The target is a response regulator of the OmpR family from Burkholderiales, possibly only one domain of it; such proteins typically bind DNA to control genes. Everything described here, structures and outcomes alike, is the output of computation, and nothing has been measured at the bench. The binder is a nanobody, and both chains are numbered sequentially from their first residue, so the numbers are not those of an antibody scheme.

The target sequence is: MPLTTAEFHLLRALLENANRVLSRNQLMDLTRREGDFVFDRSIDTQISRLRKKLEFDPRRPQMLKTVRGDGYLLTARTVAGTA

The starting nanobody is: QVQLVESGGGPVEAGGSLRLSCAASGRTSSIILVAWFRQAPGKEREFLSVLRSKNGSSSIADSVKGRFTMSRDPAKITVYLQMNGLKPEDTAVYYCAALVPDIRPGKGDYEPSFDWGQGTQVTVSS

Predicted complex (target, then binder):
């Protein structure tokens, strides 16, 4: 199954801001702008769905991390010499 | 470690088509996803599309949906971005990136990394 519209926009926001913590409000704002999209579910639910699709073990996320009190981030080491 | 090489860029007239290739080598069986980005001069890098390695499914940004599609070859080592109906605003350097685990021997954990290609220039003239 491809990503849902909500999952795609959320992943886009996280990838474009990799290694930066994004608050729930920042994630809602970034994802809401695409085509007047309106979330029908919380950011927390959407992160859980992305983890199930992208993490090796969604109960032990290594990439899509929660920063308690602050929000979420996609953490991935950038290989030297890339853009 | 995965090495990525983009190709297929170049000059093209508005309304034309190009197919970009992202050839992967190295530990390609470890790739979790492959994504296409583009960066126009003076702008931030824009996420365009993603293909999930496990099942080959892809998703495309709304801004290019209907014009761009993502696919891969049957051997799963080359990923493509088909670009149709090209416009001058599509002029950019196009990058592919792979998200891979970097499994440390003897650790049992991994640290994901983005392995990026060098980019291929697409220039769309009026």
């Amino acid at each position: 199954m491809p990503l849902t519209t909500a999952e795609f926009h959320l992943l886009r926001a996280l990838l474009e801001n990799a290694n930066r913590v994004l608050s729930r409000n920042q994630l809602m704002d970034l994802t809401r702008r695409e085509g007047d999209f309106v979330f029908d579910r919380s950011i927390d639910t959407q992160i859980s769905r992305l983890r199930k699709k992208l993490e090796f073990d969604p109960r032990r996320p290594q990439m899509l991390k929660t920063v308690r009190g602050d929000g979420y981030l996609l953490t991935a080491r950038t290989v030297a010499g890339t853009a | 470690q995965v090495q990525l090489v983009e190709s297929g860029g170049g000059p093209v007239e508005a309304g034309g088509s190009l197919r970009l290739s992202c050839a992967a080598s190295g530990r390609t069986s470890s790739i979790i996803l492959v994504a296409w980005f583009r960066q126009a001069p003076g702008k931030e890098r824009e996420f365009l599309s993603v293909l999930r390695s496990k099942n080959g499914s892809s998703s495309i940004a709304d801004s290019v949906k209907g014009r761009f599609t993502m696919s891969r070859d049957p051997a799963k080592i080359t990923v493509y971005l088909q670009m149709n109906g090209l416009k001058p605003e599509d002029t950019a350097v196009y990058y592919c990136a792979a998200l891979v685990p970097d499994i440390r021997p003897g650790k049992g954990d991994y640290e994901p990394s983005f392995d990026w290609g060098q980019g291929t220039q697409v220039t769309v003239s009026s």

The starting design sits across three neighboring parts of the target. Its framework residue F47 lies on the first helix, against target F8, R12, L15 and E16, while E46 forms a salt bridge with target R12. The second binding loop (CDR2) reaches the target's N-terminus: R52 hydrogen-bonds to the backbone of M1 and K53, S57 to that of M1, and S59 to that of L3. The long third loop (CDR3) covers the other side. There L99 and P112 meet target M63, Y110 meets Q62, and F114 rests on L15 and A76. The backbones of P112 and F114 pair with the target strand at R77 and V79. The surface is therefore mixed: greasy patches on the helix and near M63, exposed backbone at the N-terminus and along the strand, and positive charge at R12, K53 and R77.

The first round makes one substitution, S57V, in CDR2. In the starting design S57 hydrogen-bonds to the backbone of target M1 and rests against that residue. The change is predicted to be tolerated, ranking about level, so the starting design remains the current lead. V57 gives up the hydrogen bond but touches both M1 and P2, in a slightly shifted pose. Nonpolar contact with these two residues probably makes up for the lost polar one.

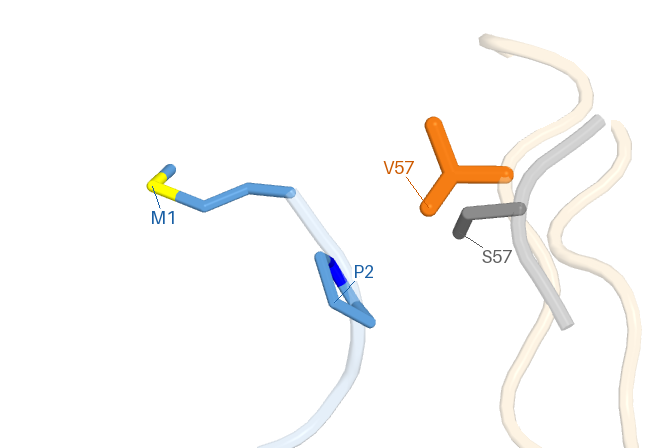
Close-up of S57V near target M1 and P2, with the old side chain in gray, the new one in orange and the target's residues in blue. Throughout, dashed lines are the polar contacts of just the one model drawn; the description keeps to bonds found in a majority of the models.

The next round combines S58T in CDR2 with L99Q and S113R in CDR3. S58 only grazes target P2, L99 sits on M63, and S113 lies against R77. The trio is inferior by the score and is not carried forward. The model cannot place this variant reliably, so no new contacts can be read from it. Arginine at 113 would put a second positive charge near R77, a plausible drawback, but the three changes cannot be separated.

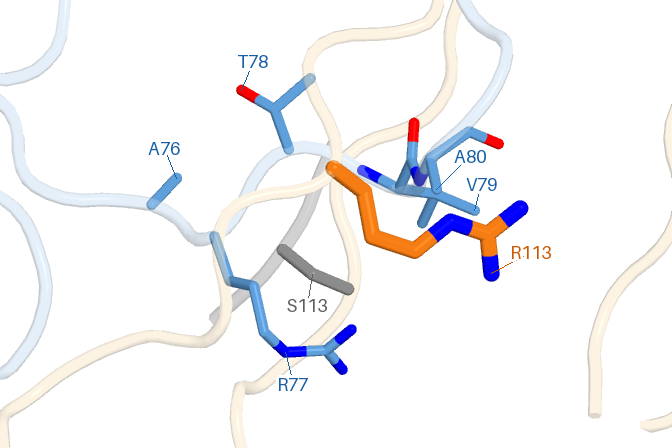
Close-up of S113R, with the variant laid onto the earlier design's pose, near target R77, V79 and A76.

E111Q comes next, alone. E111 is in CDR3, where it makes only slight contact with target R77. The substitution is predicted to be tolerated, with no real change in rank, and the lead stays as it was. Q111 now rests against R77, while elsewhere the binder's R52 comes close to target K53, which carries the same charge. Glutamine loses the negative charge that would suit R77 but gains contact with it, and the two effects may roughly cancel.

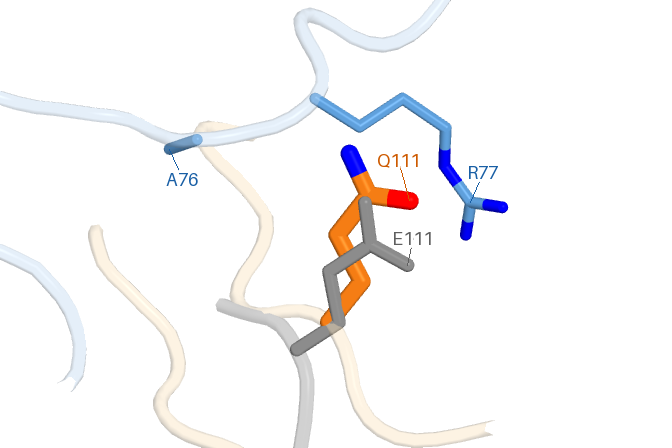
Close-up of E111Q beside target A76 and R77.

Another three-part round follows: S59Q in CDR2, with S113F and D115S in CDR3. S59 hydrogen-bonds to the backbone of target L3 and touches F8; S113 lies on R77, and D115 on V79. The combination is superior by the score, a plain gain, and becomes the current lead. Q59 keeps the bond to L3 and now covers L3 as well as F8. F113 spans R77 and V79, while S115 has no steady contact. S57 loses its bond to M1 and A61 its contact with F8, but P112 reaches A76 and F114 reaches L74. The larger side chains at 59 and 113 probably help by covering more surface, though the round cannot say which change matters most.

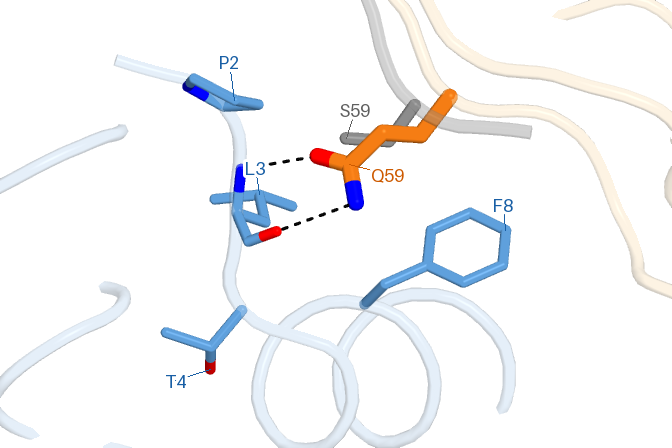
Close-up of S59Q near target L3, F8, P2 and T4.

L99I is a single, subtle substitution in CDR3, exchanging one aliphatic side chain for another of the same size. L99 rests on target M63. By the score the variant is far superior, and it takes over as the current lead. I99 still rests on M63, and nearby F114 adds a contact with A18. These contacts are too alike to explain so large a gain; a better fit of the branched side chain is possible, but not shown.

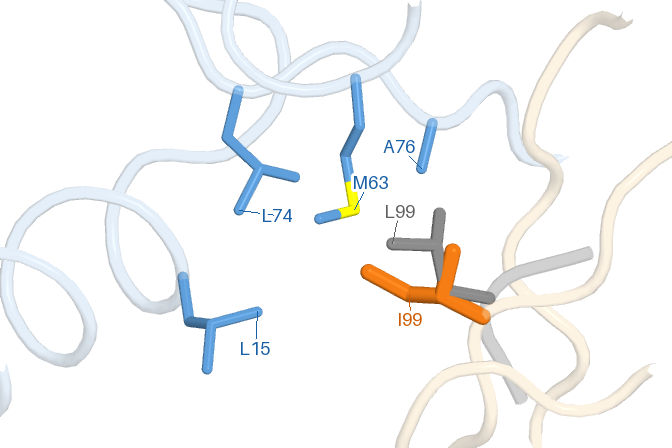
Close-up of L99I near target M63, L15, L74 and A76.

The following round joins I32V in the first binding loop (CDR1), N55D in CDR2 and F113Y in CDR3. I32 brushes target L54, N55 brushes M1, and F113 lies across R77 and V79. Together they are predicted to be strongly damaging, and the lead does not change. Yet D55 gains a hydrogen bond to the backbone of M1, Y113 keeps both of its contacts, and D102 forms a salt bridge with R77. V32 still only brushes L54, and P112 loses A76. The contact list does not account for the drop, and no single change can be blamed.

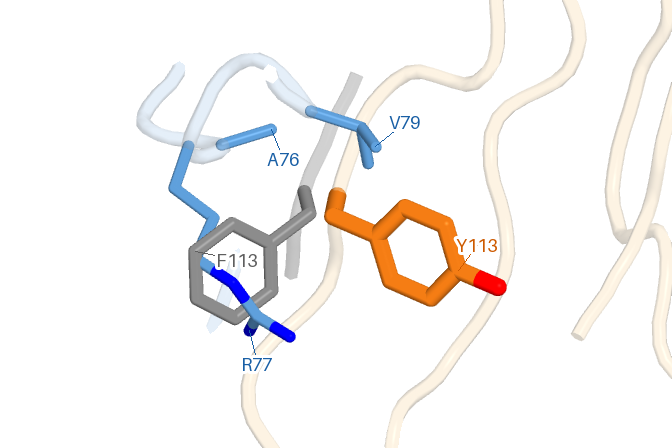
Close-up of F113Y near target R77, V79 and A76.

N55K and Y110F are tried together next. N55 again brushes target M1, while Y110, in CDR3, hydrogen-bonds to E55 and lies against F56 and Q62. The pair is far inferior by the score and is dropped. No dependable pose is available for the variant. Phenylalanine keeps the aromatic ring but lacks the hydroxyl, so losing a polar partner for E55 may be part of the cost; the lysine's share is unknown.

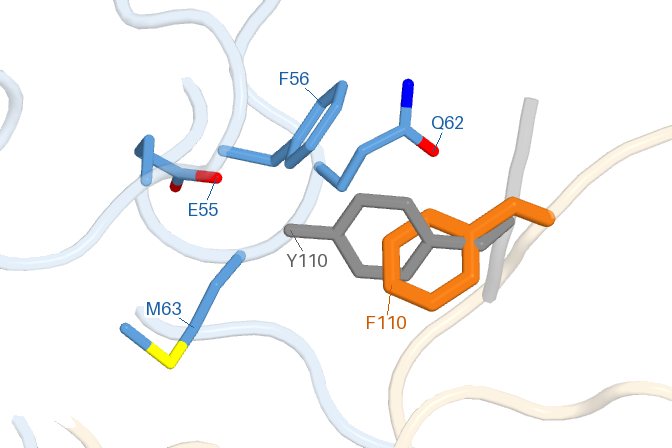
Close-up of Y110F near target E55, F56, Q62 and M63.

This round puts I32Y in CDR1 with P101I and Y110I in CDR3. I32 has its light contact with target L54, P101 sits on F56, and Y110 makes the contacts just described. The result is predicted to be heavily damaging, and the lead stands. Again the model gives no trustworthy placement. Isoleucine at 110 can offer neither an aromatic ring to F56 nor a hydrogen bond to E55, which fits the poor result without proving its cause.

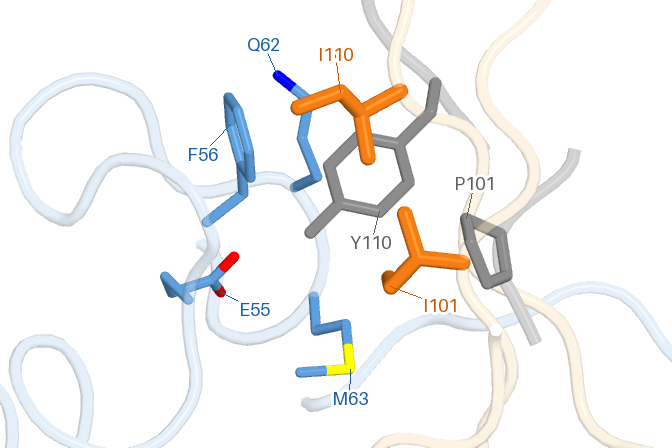
Close-up of Y110I and P101I near target E55, F56, Q62 and M63.

P101Y and F114L, both in CDR3, form the next round. P101 sits on target F56. F114 touches L15, A18, L74 and A76, and its backbone pairs with R77. The pair is predicted to be advantageous, a plain improvement, and becomes the current lead. Y101 hydrogen-bonds to E55 and covers F56 and M63, while Y110 gives up its own bond to E55 and makes a backbone bond to Q62. L114 loses the side-chain contacts of F114, but its backbone now pairs with both R77 and V79. Tyrosine's mix of ring and hydroxyl probably suits F56 and E55; how much the leucine contributes is not separable.

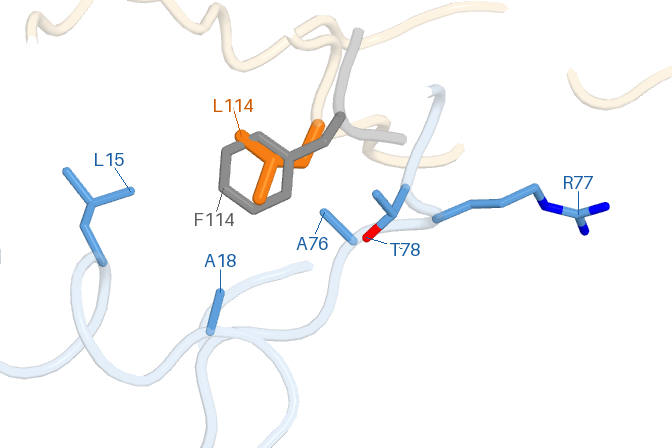
Close-up of F114L near target L15, A18, A76 and R77.

Now Q59S and F113Y are made together. Q59 hydrogen-bonds to the backbone of target L3 and covers L3 and F8; F113 rests on R77. The double change is inferior by the score, and the lead is kept. S59 retains only F8, whereas Y113 touches both R77 and V79. I99 loses L15, F37 loses E16, and Y110 loses its backbone bond to Q62. The shorter serine covers less of L3, a likely contributor, although the tyrosine may matter too.

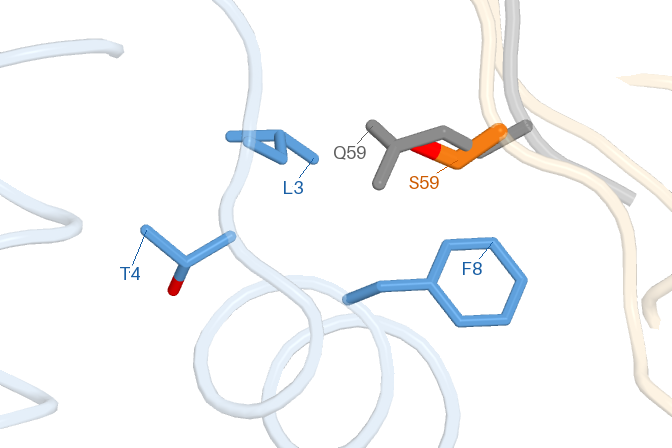
Close-up of Q59S near target L3, F8 and T4.

R52W stands alone in its round. R52, in CDR2, hydrogen-bonds to the backbone of target M1 and K53 and lies on L3. The substitution is predicted to be severely damaging and is not carried forward. W52 covers L3 and L54 but makes neither hydrogen bond, and L33 and I99 lose contacts with L54 and L15. The added aromatic surface apparently does not replace arginine's polar anchoring.

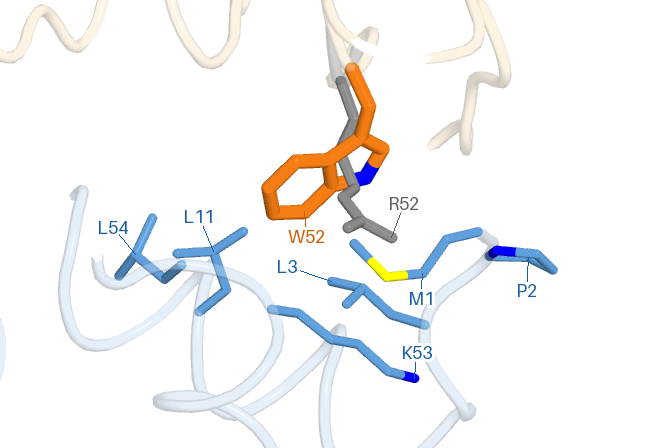
Close-up of R52W near target M1, L3, K53 and L54.

S58A in CDR2 and V100A in CDR3 come as a pair, and neither original residue has steady contact with the target. Even so, the score places the variant far below the lead, which is retained. The two alanines make no steady contact either. Elsewhere, W116 loses its backbone pairing with target V79, L33 loses L54, and I99 trades L15 for L74. The effect may therefore be indirect, through the binder's own loops, but the contacts do not settle it.

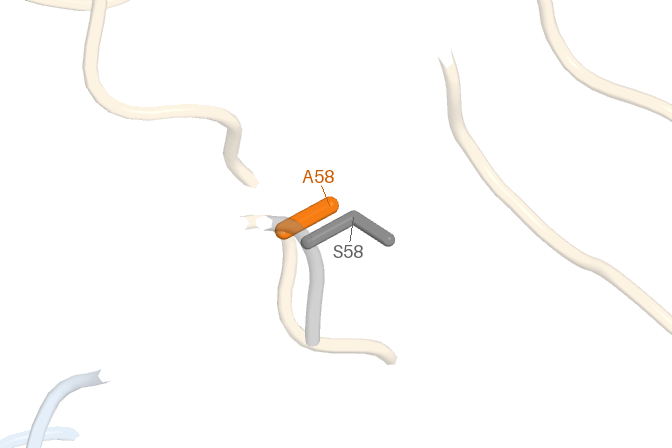
Close-up of S58A, where no target residue is near enough to be drawn.

I99L returns position 99 to the leucine of the starting design, in what is now a different setting. I99 touches target L15 and M63. The substitution is superior by the score, a plain gain, and gives a new current lead. L99 keeps M63 and leaves L15; around it, I32 reaches M63, L33 reaches L11, and R52 rests on K53, while Y110 loses F56 and its backbone bond to Q62. The preferred aliphatic shape seems to depend on the neighboring residues, though the contacts do not say why.

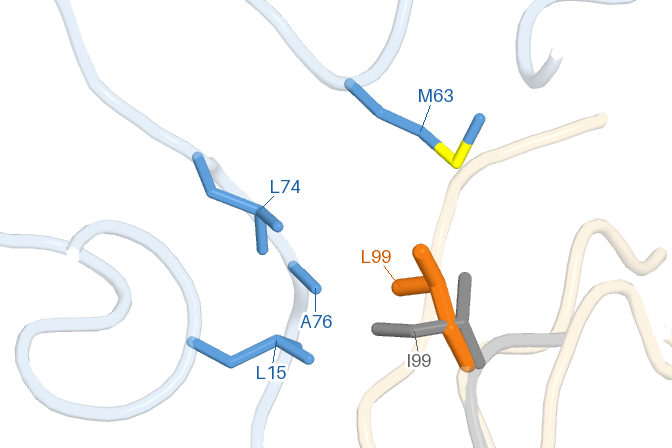
Close-up of I99L near target L15, M63, L74 and A76.

S57N revisits CDR2 by itself. In the current lead S57 touches only target P2. The change is predicted to be tolerated, leaving the rank essentially where it was, so the lead is unchanged. N57 touches P2 just as the serine does, which suggests that this edge makes little demand on side-chain size or polarity.

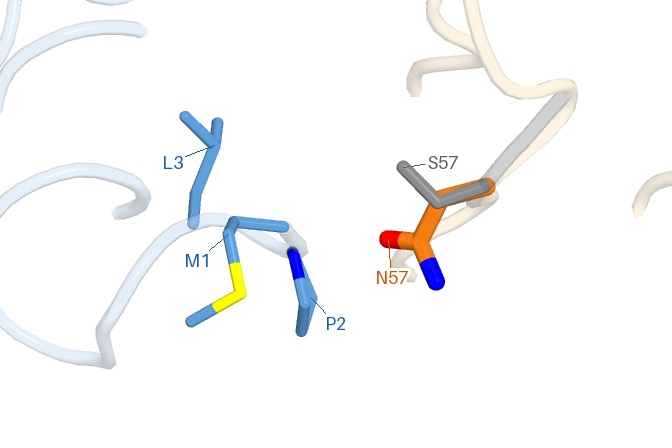
Close-up of S57N near target M1, P2 and L3.

Q59S, E111R and S115D are then combined. Q59 covers target L3 and F8 and bonds to the backbone of L3; E111 now forms a salt bridge with R77, and S115 only skims V79. The trio is far inferior by the score and is set aside. S59 keeps its hydrogen bond but no longer covers L3, R111 has no steady contact, and D115 rests on V79. Replacing a negative charge with a positive one opposite R77 is a likely part of the problem, though the other two changes may add to it.

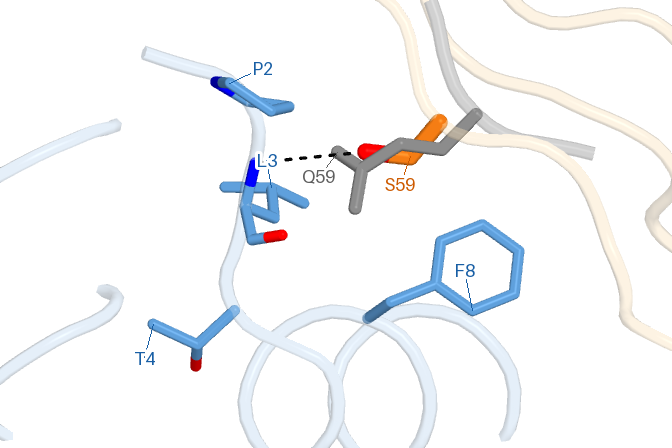
Close-up of Q59S near target L3, F8, P2 and T4.

V50S is a single substitution in CDR2, where V50 rests on target F8. It is predicted to be strongly damaging, and the lead holds. The binder settles into a different pose, with S50 hydrogen-bonded to the backbone of L15 and resting on that residue. A small polar side chain is probably a poor substitute for valine against the greasy face of the helix.

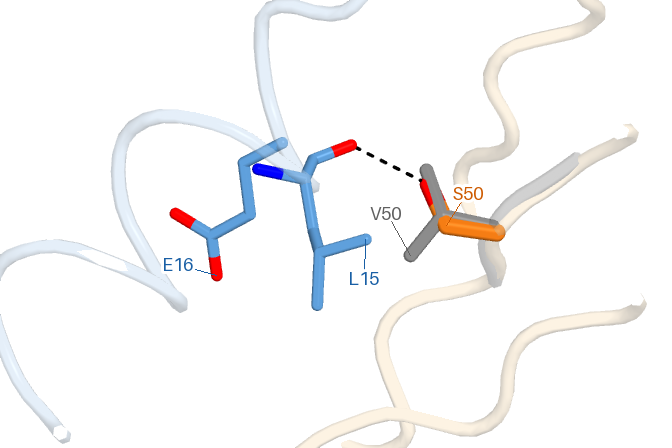
Close-up of V50S near target L15 and E16, with the old binder laid onto the new pose.

L33Y in CDR1 joins L99F and Y101D in CDR3. L33 touches target L11 and L54, L99 sits on M63, and Y101 covers F56 and Q62. The triple change is far inferior by the score and is rejected. Its placement is too uncertain to yield contacts. Aspartate at 101 loses the aromatic ring facing F56 and brings negative charge near E55, a plausible cost, but the larger rings at 33 and 99 may be just as responsible.

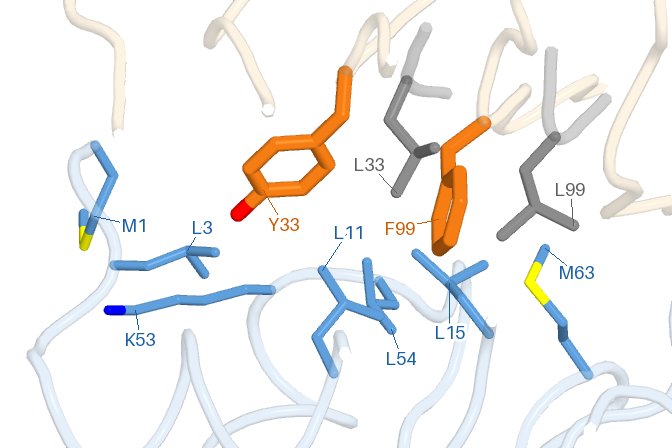
Close-up of L33Y and L99F near target L11, L54, M63 and L15.

The best design overall is therefore the lead set by I99L. It ranks far above the start and differs from it by S59Q, P101Y, S113F, F114L and D115S, with leucine back at position 99.

The sequence of this best design is: QVQLVESGGGPVEAGGSLRLSCAASGRTSSIILVAWFRQAPGKEREFLSVLRSKNGSSQIADSVKGRFTMSRDPAKITVYLQMNGLKPEDTAVYYCAALVYDIRPGKGDYEPFLSWGQGTQVTVSS

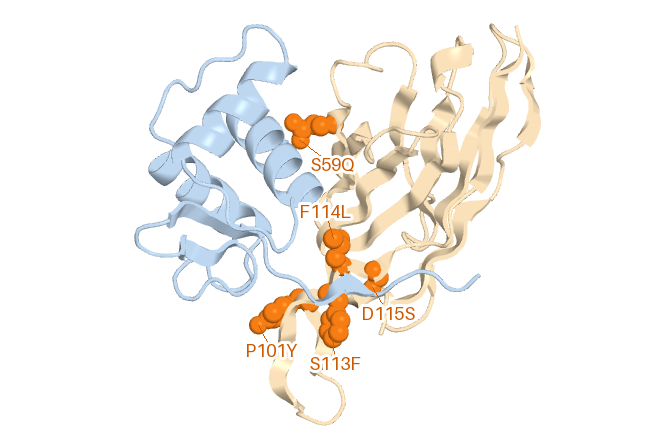
The whole final complex, with the target in pale blue, the binder in pale orange and the side chains that differ from the start shown as orange spheres.

Taken together, the predictions favor a binder that meets each part of this target with matching chemistry. Against the first helix they favor nonpolar side chains: V50 on target F8, where serine alone is heavily penalized, and L33 on L11 and L54. F47 covers the same helix throughout but is never varied, so keeping it is simply the cautious choice. At the target's N-terminus, R52 is the clearest anchor, bonding to the backbone of M1 and K53, and tryptophan does not replace it. Glutamine at 59 is favored for covering L3, although every test of it comes with other changes. Position 57 is permissive, accepting serine, valine or asparagine.

Around M63 and F56, position 99 favors an aliphatic side chain, with the choice between leucine and isoleucine depending on its surroundings. Position 101 favors tyrosine, and Y110 is best left alone, since both of its replacements fall in poor combinations. Along the strand, the backbone pairing of P112, L114 and W116 with R77, V79 and G81 is worth protecting. F113 is favored over the alternatives tried, again only in combinations. Opposite R77, position 111 suits glutamate, tolerates glutamine, and should avoid added positive charge. Positions 58 and 100 deserve caution even without steady target contacts, because changing them together is predicted to be costly. Two places remain untested: binder D62 lies close to target E34, and R104 close to R77, each pairing like charges. Single substitutions there, and at positions so far changed only in groups, would teach the most next.